# Fitting a helical minibinder to RsmD

An arginine projects from a helix of the target, the 16S rRNA (guanine(966)-N(2))-methyltransferase RsmD from Chloroflexota, toward a 64-residue minibinder. All structures here are computed, and every binding outcome is a prediction drawn from them rather than a measurement.

Target: MEIGMLKVEPMRVIAGESKGQHIGSLKRLGARPTTQRVRSSLFAILEAVGLDGKRVVDLYAGTGTLGIEALSRGAIWADFVEASPKRCALLRQSLNTLGYSARSKVYCMKVERALKSLDKSYDFVLMDPPYTLGPIHHVLEKVGDLAKKGALVAAGHSKHHPLEARYEGIELVREHKYGDTVCSIYREGRDI

Starting binder: MTKKEKRIAIKIYRMFLSQLKEDIEMTLGFIAKDPNDKDDRELLKSFLKYRKYIQKKLIKVLKQ

Backbone model:
Amino acid sequence: MEIGMLKVEPMRVIAGESKGQHIGSLKRLGARPTTQRVRSSLFAILEAVGLDGKRVVDLYAGTGTLGIEALSRGAIWADFVEASPKRCALLRQSLNTLGYSARSKVYCMKVERALKSLDKSYDFVLMDPPYTLGPIHHVLEKVGDLAKKGALVAAGHSKHHPLEARYEGIELVREHKYGDTVCSIYREGRDI
Amino acid sequence: MTKKEKRIAIKIYRMFLSQLKEDIEMTLGFIAKDPNDKDDRELLKSFLKYRKYIQKKLIKVLKQ
């Protein structure tokens, strides 16, 4: 069946309770999903810390692949921030199809608004902003406001646009490179 | 379009409109509290445009 906005090209959950299930269409939304390779590596790191019972936010959610993967791997709650009404509608549909509506919420707004509205309640803050946005340093300077003590912040970015080793309340603890994509992982906390 | 496909499409479009209503109400709340925030106004414009698009799709399906 083909309904214009609902035509789906496969993107699949890598592991956990929803492994192998489809996530919504990527081409029609103009969103760039986090690659399966980057997701696999990131979530190996996050699972080593422990995802069970944790609260996650997926900033710049797009199709929601990061937040959905976290839910599939045992996160008890995932919030998603996405500014496009069309992407929000499809993300909500995907979450409903996967059975995650009761463990998630989609905030259809810009990340900058979400930073003013969301509480300091997350164990993991995940973001893979589109490269077409301007600099995101101002987001990273405030993202610690969402993070619980000791939380991890994971940010995808181009190797050609490096991020700082330190932003307000977070410090770089690990970086992983996958071709032209870098995943930088920060920990919430003063100096440690 | 089969009868089943029509019913599914109507259900999906109505669900999107219900979700958009909540998003619009939340955004209007932000505008009321901070009228000078241009990003909230642009977001509202995006919601209204997408709502109009979905309304057109729903009307087209209902007429089939």
């Amino acid at each position: 069946m083909e309904i214009g906005m609902l035509k789906v090209e496969p993107m699949r959950v890598i592991a956990g309770e929803s492994k192998g299930q489809h996530i919504g269409s990527l081409k029609r939304l103009g969103a760039r999903p986090t690659t399966q390779r980057v997701r696999s590596s990131l979530f190996a790191i996050l699972e080593a810390v422990g995802l069970d019972g944790k609260r996650v936010v997926d900033l710049y959610a797009g199709t929601g692949t990061l937040g959905i993967e976290a839910l599939s791997r045992g996160a008890i709650w995932a919030d998603f921030v996405e500014a496009s009404p069309k992407r929000c509608a499809l993300l909500r549909q995907s979450l409903n199809t996967l059975g995650y509506s009761a463990r998630s919420k989609v905030y259809c707004m810009k990340v900058e608004r979400a930073l003013k509205s969301l509480d300091k309640s997350y164990d993991f803050v995940l973001m893979d902003p589109p490269y077409t946005l301007g600099p995101i340093h101002h987001v990273l300077e405030k993202v610690g406001d969402l993070a619980k003590k000791g939380a991890l912040v994971a940010a995808g970015h181009s190797k050609h646009h490096p991020l700082e080793a330190r932003y307000e309340g977070i410090e770089l603890v690990r970086e992983h490179k996958y071709g032209d994509t870098v995943c930088s992982i920060y920990r919430e906390g003063r100096d440690i | 379009m089969t009868k089943k496909e029509k019913r599914i499409a109507i259900k999906i479009y109505r669900m999107f409109l219900s979700q958009l209503k909540e998003d619009i109400e939340m955004t209007l709340g932000f505008i009321a509290k901070d009228p000078n925030d241009k990003d909230d106004r642009e977001l509202l414009k995006s919601f209204l445009k997408y709502r109009k698009y979905i309304q057109k799709k729903l009307i087209k399906v209902l007429k089939q």

That arginine is the target's Arg113, which forms salt bridges with binder Asp37 and Asp40. The binder's two helices also cover target Met109, Pro85 and Ala89. Each design mutates the working design, the best binder so far, and is compared with it.

## The acidic turn and the Pro85 face

With Asp34Gly+Asp40Pro introduced, predicted affinity falls sharply. Loop residue Asp34 grazes target Arg113 and Asp40 pairs with it, but the mutant has no reliable pose. Lost charge and a proline in the second helix are both plausible causes.

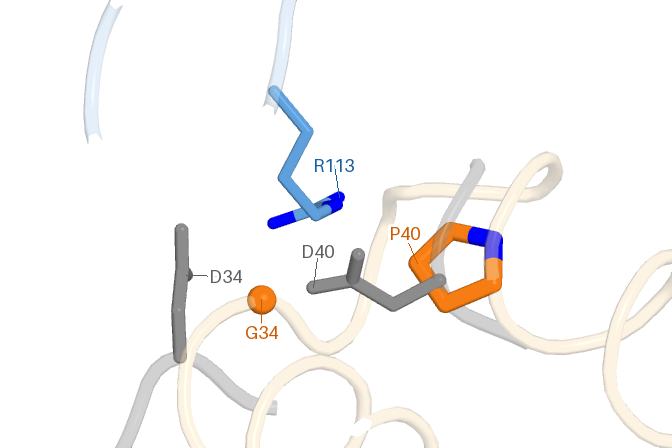
Asp34Gly+Asp40Pro near target Arg113, with old side chains gray, new ones orange and target residues blue. Only one of the repeated predictions is pictured each time, with dashes for its possible hydrogen bonds; the description keeps to bonds found in a majority of the models.

Here's the takeaway for Tyr50Phe: predicted binding improves. The binder shifts, and this second-helix ring trades target Met5 for Ala89 while keeping Pro85 and Lys86. Dropping the hydroxyl may suit this largely nonpolar patch. Phe50 enters the working design.

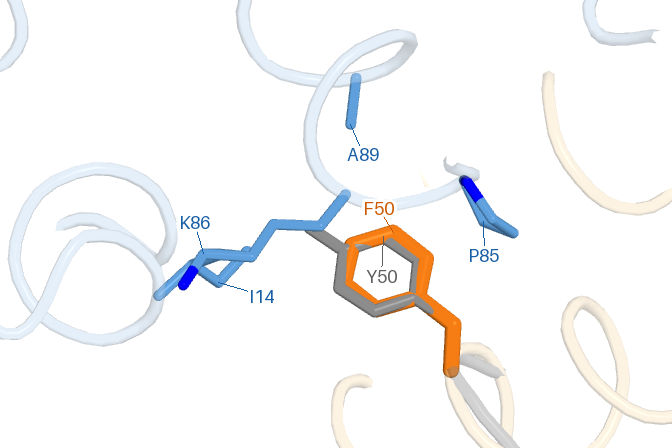
Tyr50Phe near target Pro85, Lys86 and Ala89, with the old binder laid onto the new pose.

With Ile8Leu+Ser46Asn, the modeled binder appears to bind less tightly. Neither side chain at position 8 holds a contact, and Asn46 meets target Pro85 as serine does. However, the binder moves and Asp37 loses its bridge to target Arg113, which may explain the decline.

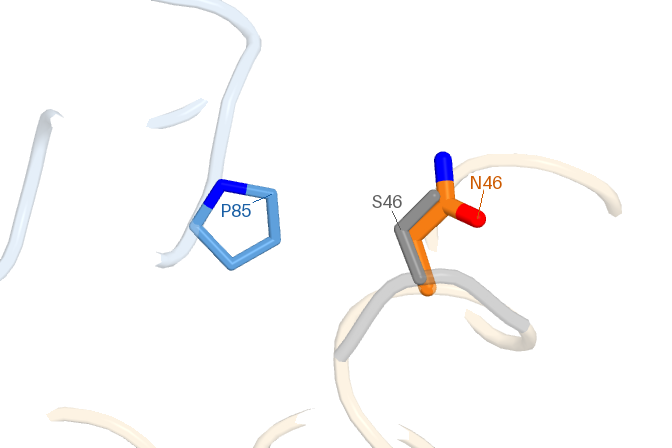
Ser46Asn beside target Pro85.

With Ser46Met introduced, computed affinity drops steeply. Serine rests against target Pro85, whereas methionine leaves the binder's placement uncertain. This second-helix position may have little room for a longer side chain.

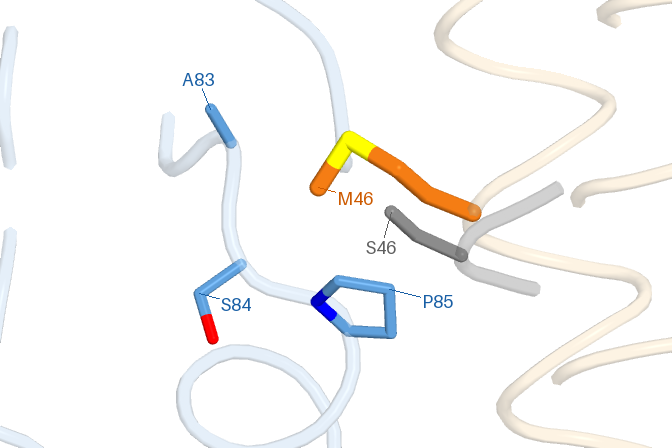
Ser46Met near target Ala83, Ser84 and Pro85.

The takeaway for Ile12Tyr+Phe50Tyr is that predicted binding deteriorates. In a shifted pose, Tyr12 hydrogen-bonds to target Gln93, which isoleucine only brushes. Tyr50 keeps all three of phenylalanine's partners, so the restored hydroxyl is a likelier suspect than a missing contact.

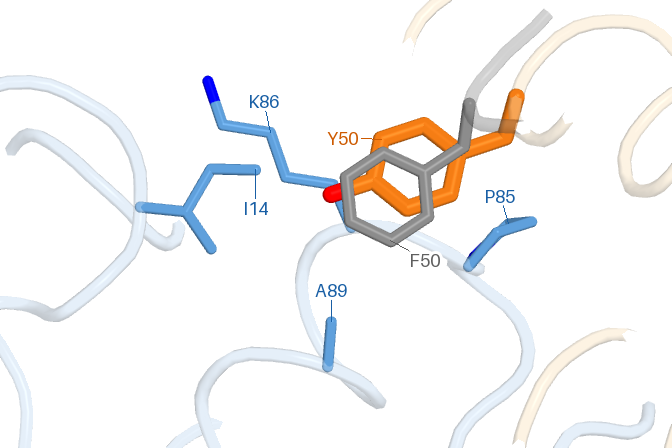
Phe50Tyr near target Pro85, Lys86 and Ala89.

## Along the first helix

With Lys4Gln, the modeled binder appears to bind about as tightly. The pose moves, but neither residue engages the target consistently, so this charge seems dispensable. The working design still carries only Tyr50Phe.

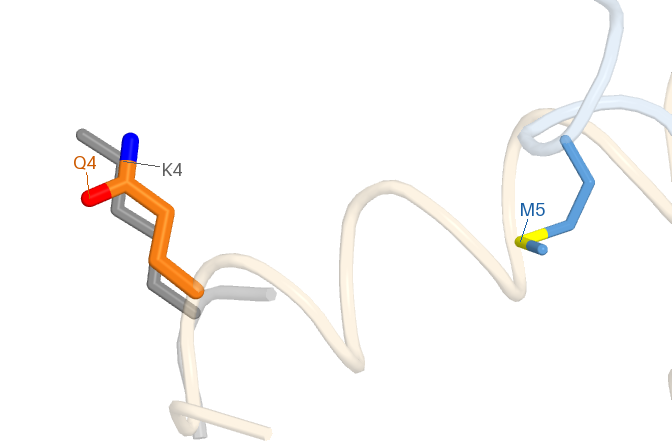
Lys4Gln near target Met5.

With Ile8Thr introduced, predicted affinity holds steady. Despite another shift, the smaller, polar threonine has no lasting partner on the target, and neither does isoleucine. The mutation is set aside.

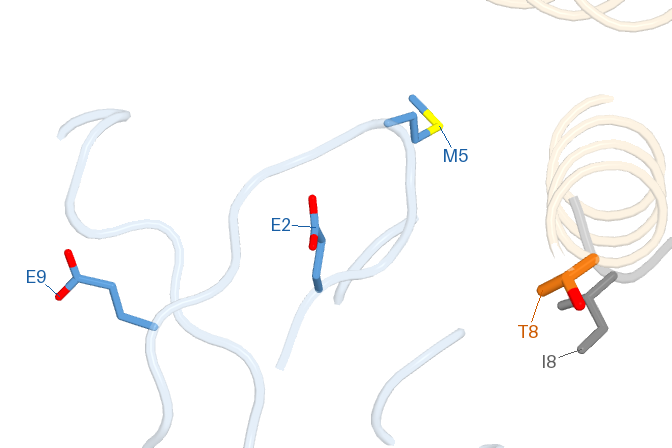
Ile8Thr near target Glu2, Met5 and Glu9.

For Ala9Ser+Tyr13Phe, the takeaway is that computed binding stays level. One position gains a hydroxyl and the other loses one. The binder resettles, but neither position has a stable target contact before or after, and the pair is not kept.

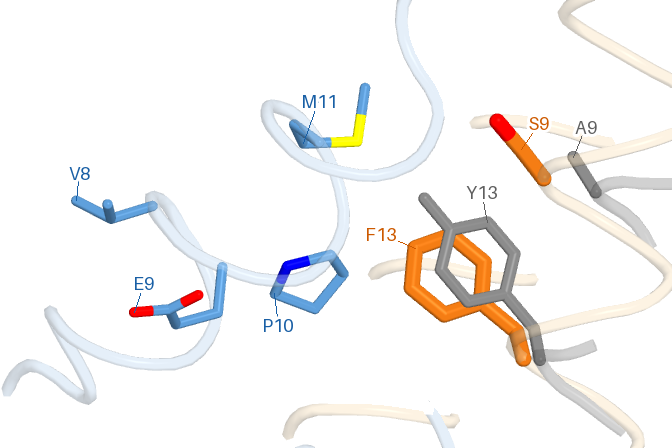
Ala9Ser+Tyr13Phe near target Val8, Glu9, Pro10 and Met11.

With Gln19Asp, the modeled binder appears to bind more tightly. Both side chains lie against target Arg92, and the pose adjusts. Asp19 forms no salt bridge, but its negative charge may still complement the arginine. It joins the working design.

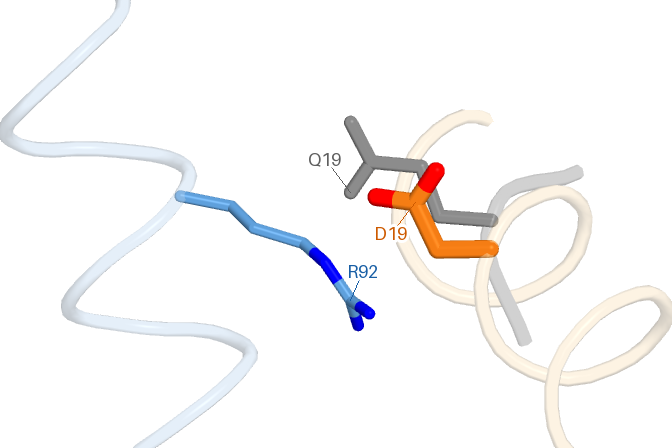
Gln19Asp beside target Arg92.

## Both helices and the Met109 patch

With Leu43Ile+Tyr53Lys introduced, predicted affinity rises substantially. In the second helix, position 43 moves from target Met109 to Lys110, and position 53 gives up a faint contact with target Ile3. Binder Asp23 also reaches target Cys108. Isoleucine's branched shape may seat the helices better, though neither mutation is tested alone. Both are carried forward.

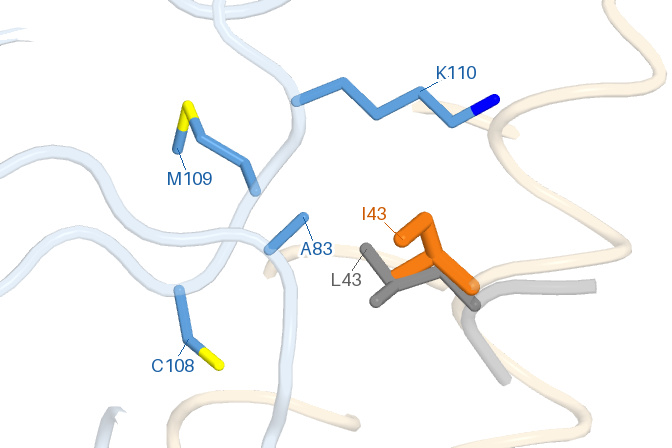
Leu43Ile near target Ala83, Cys108, Met109 and Lys110.

Here's the takeaway for Ile12Tyr alone: predicted binding hardly changes. Isoleucine skims target Ile3 and Gln93, while tyrosine leans on Met5 and Gln93. Binder Phe16 loses target Leu6, perhaps offsetting any gain, and Ile12 stays. This result also points toward Tyr50 as the earlier pair's liability, although the background now differs.

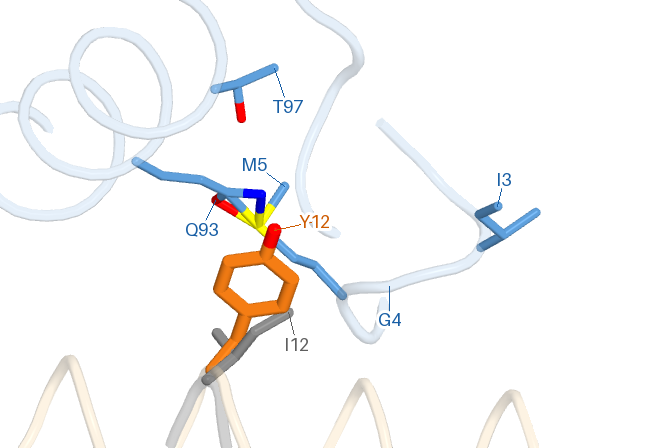
Ile12Tyr near target Ile3, Met5 and Gln93.

With Phe30Met+Asp39Glu, the modeled binder appears to bind far less tightly. Phe30, in the first helix, spans target Met109, Arg113 and Ser117, and Asp39 forms a salt bridge with target Lys110. The mutant finds no dependable placement. Losing the flat ring or lengthening the acid could each upset this region.

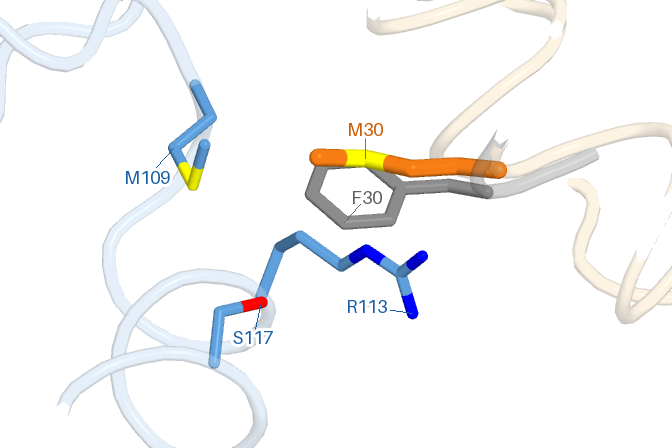
Phe30Met near target Met109, Arg113 and Ser117.

With Leu20Phe introduced, computed affinity falls heavily. This first-helix leucine just reaches target Pro85. Phenylalanine contacts target Ala89 instead, while binder Phe50 loses that same alanine and Phe16 loses target Leu6. The new ring may crowd out better-placed ones.

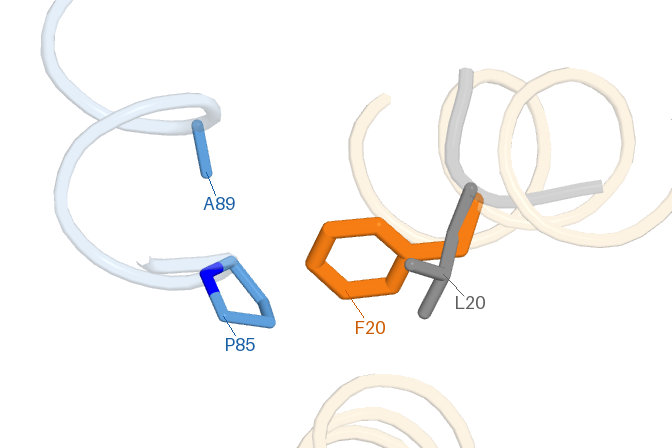
Leu20Phe near target Pro85 and Ala89.

## The second helix and the adjoining loop

The takeaway for Asp37Ala+Ile43Phe+Ser46Phe is that predicted binding deteriorates badly. Ala37 gives up salt bridges to target Arg113 and Lys116. Phe43 spreads from target Lys110 onto Ala83, Pro85, Cys108 and Met109, and Phe46 stays on Pro85. The binder shifts, and Phe50 leaves that proline. The broader contact apparently cannot repay the lost charge pairing or added bulk.

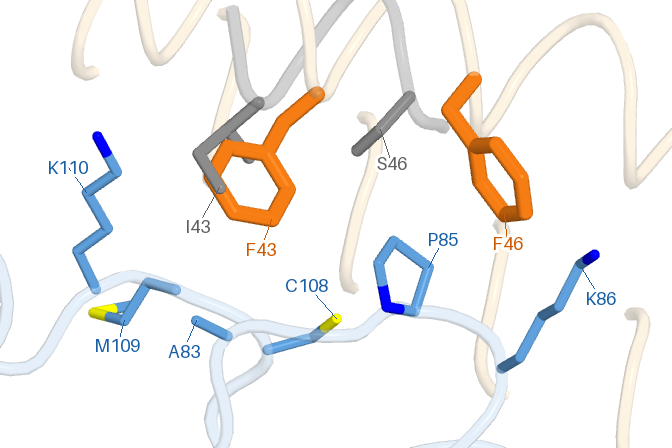
Ile43Phe+Ser46Phe near target Ala83, Pro85, Cys108, Met109 and Lys110.

With Glu42Tyr+Ile43Phe, the modeled binder appears to bind much less tightly. Position 42 loses a light touch on target Lys110, while Phe43 adds Ala83 and Met109. Binder Ser46 and Asp23 come off target Pro85 and Cys108, respectively. Both designs containing Phe43 fare poorly, suggesting that the ring is too large, though neither isolates it.

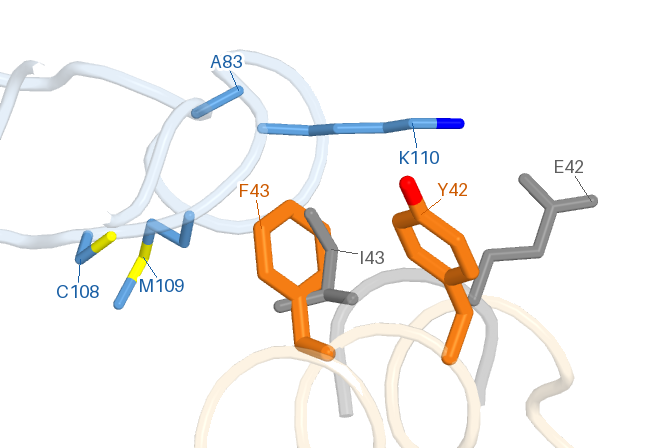
Glu42Tyr+Ile43Phe near target Ala83, Cys108, Met109 and Lys110.

With Phe50Leu+Lys53Arg+Lys57Met introduced, predicted affinity plunges. In a shifted pose, Leu50 keeps target Pro85 and Lys86 but misses Ala89. Arg53 brings positive charge close to target Lys86, where lysine has no steady partner, and position 57 remains unengaged. Reduced coverage and charge repulsion may both contribute.

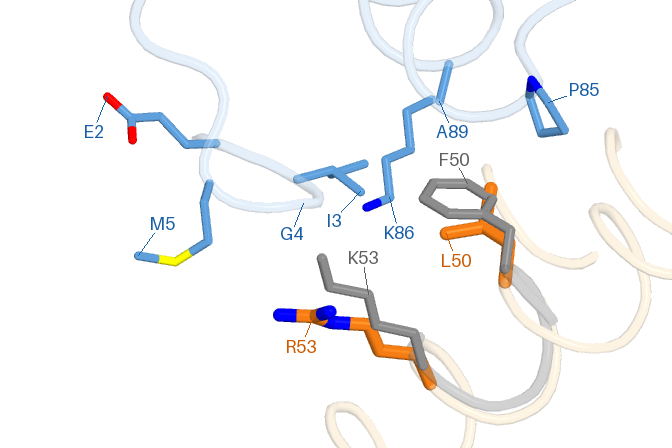
Phe50Leu+Lys53Arg near target Pro85, Lys86 and Ala89.

Here's the takeaway for Tyr13Phe+Asn36Gly+Phe47Leu: predicted binding improves. Position 13 keeps its contact with target Ile3, and loop position 36 stays clear of the target. Leu47 retains target Pro85 but releases Cys108, while binder Ile43 gains Ala83 and Met109. A smaller residue at 47 may let the helix settle, and glycine may ease the turn, despite binder Asp39 now approaching the like-charged target Glu112. The contributions cannot be separated, and all three mutations are kept.

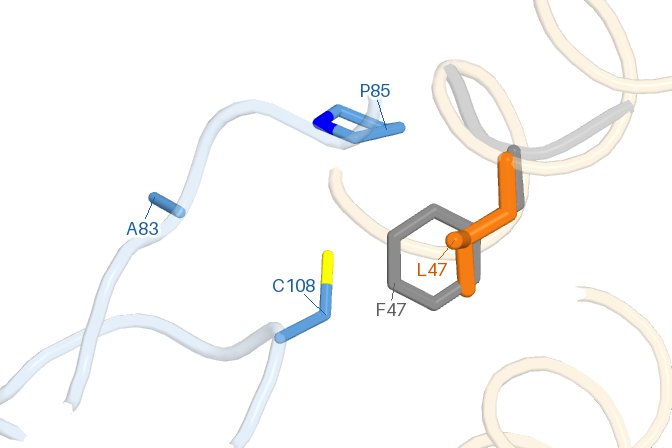
Phe47Leu near target Ala83, Pro85 and Cys108.

## The assembled interface

The best design overall carries Tyr13Phe+Gln19Asp+Asn36Gly+Leu43Ile+Phe47Leu+Tyr50Phe+Tyr53Lys. Its interface is modeled with confidence, and its predicted binding is far better than the starting binder's.

Final binder: MTKKEKRIAIKIFRMFLSDLKEDIEMTLGFIAKDPGDKDDREILKSLLKFRKKIQKKLIKVLKQ

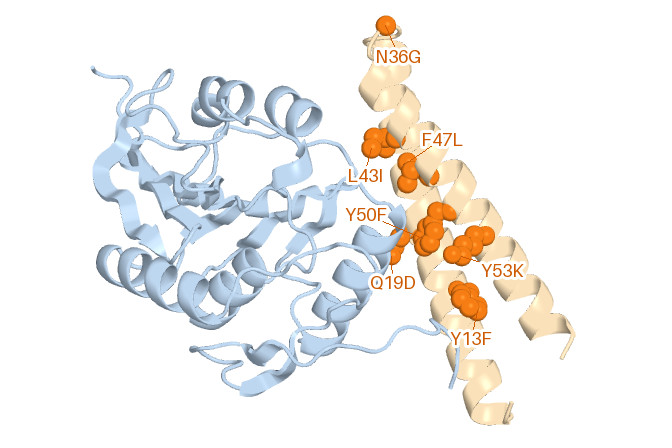
The whole final complex, with the target pale blue, the binder pale orange and side chains that differ from the start as orange spheres.

The predictions favor acidic side chains facing this target's basic residues. Binder Asp34, Asp37 and Asp40 surround target Arg113, with Asp37 also reaching Lys116. Binder Asp39 and Glu42 pair with target Lys110, and binder Asp19 and Asp23 attend target Arg92.

Among these charges, the models favor nonpolar residues of the right size: binder Phe30 over target Met109, Ile43 beside it, and Leu47 and Phe50 around target Pro85. Position 50 does better without a hydroxyl, and position 46 does best as a small serine. Binder positions 4 and 8 appear tolerant.

The predictions argue against added bulk at binder positions 20, 43 and 46. With less certainty, since these changes come in combinations, they also discourage removing the acids around target Arg113, replacing the binder's Phe30 ring or placing positive charge near target Lys86.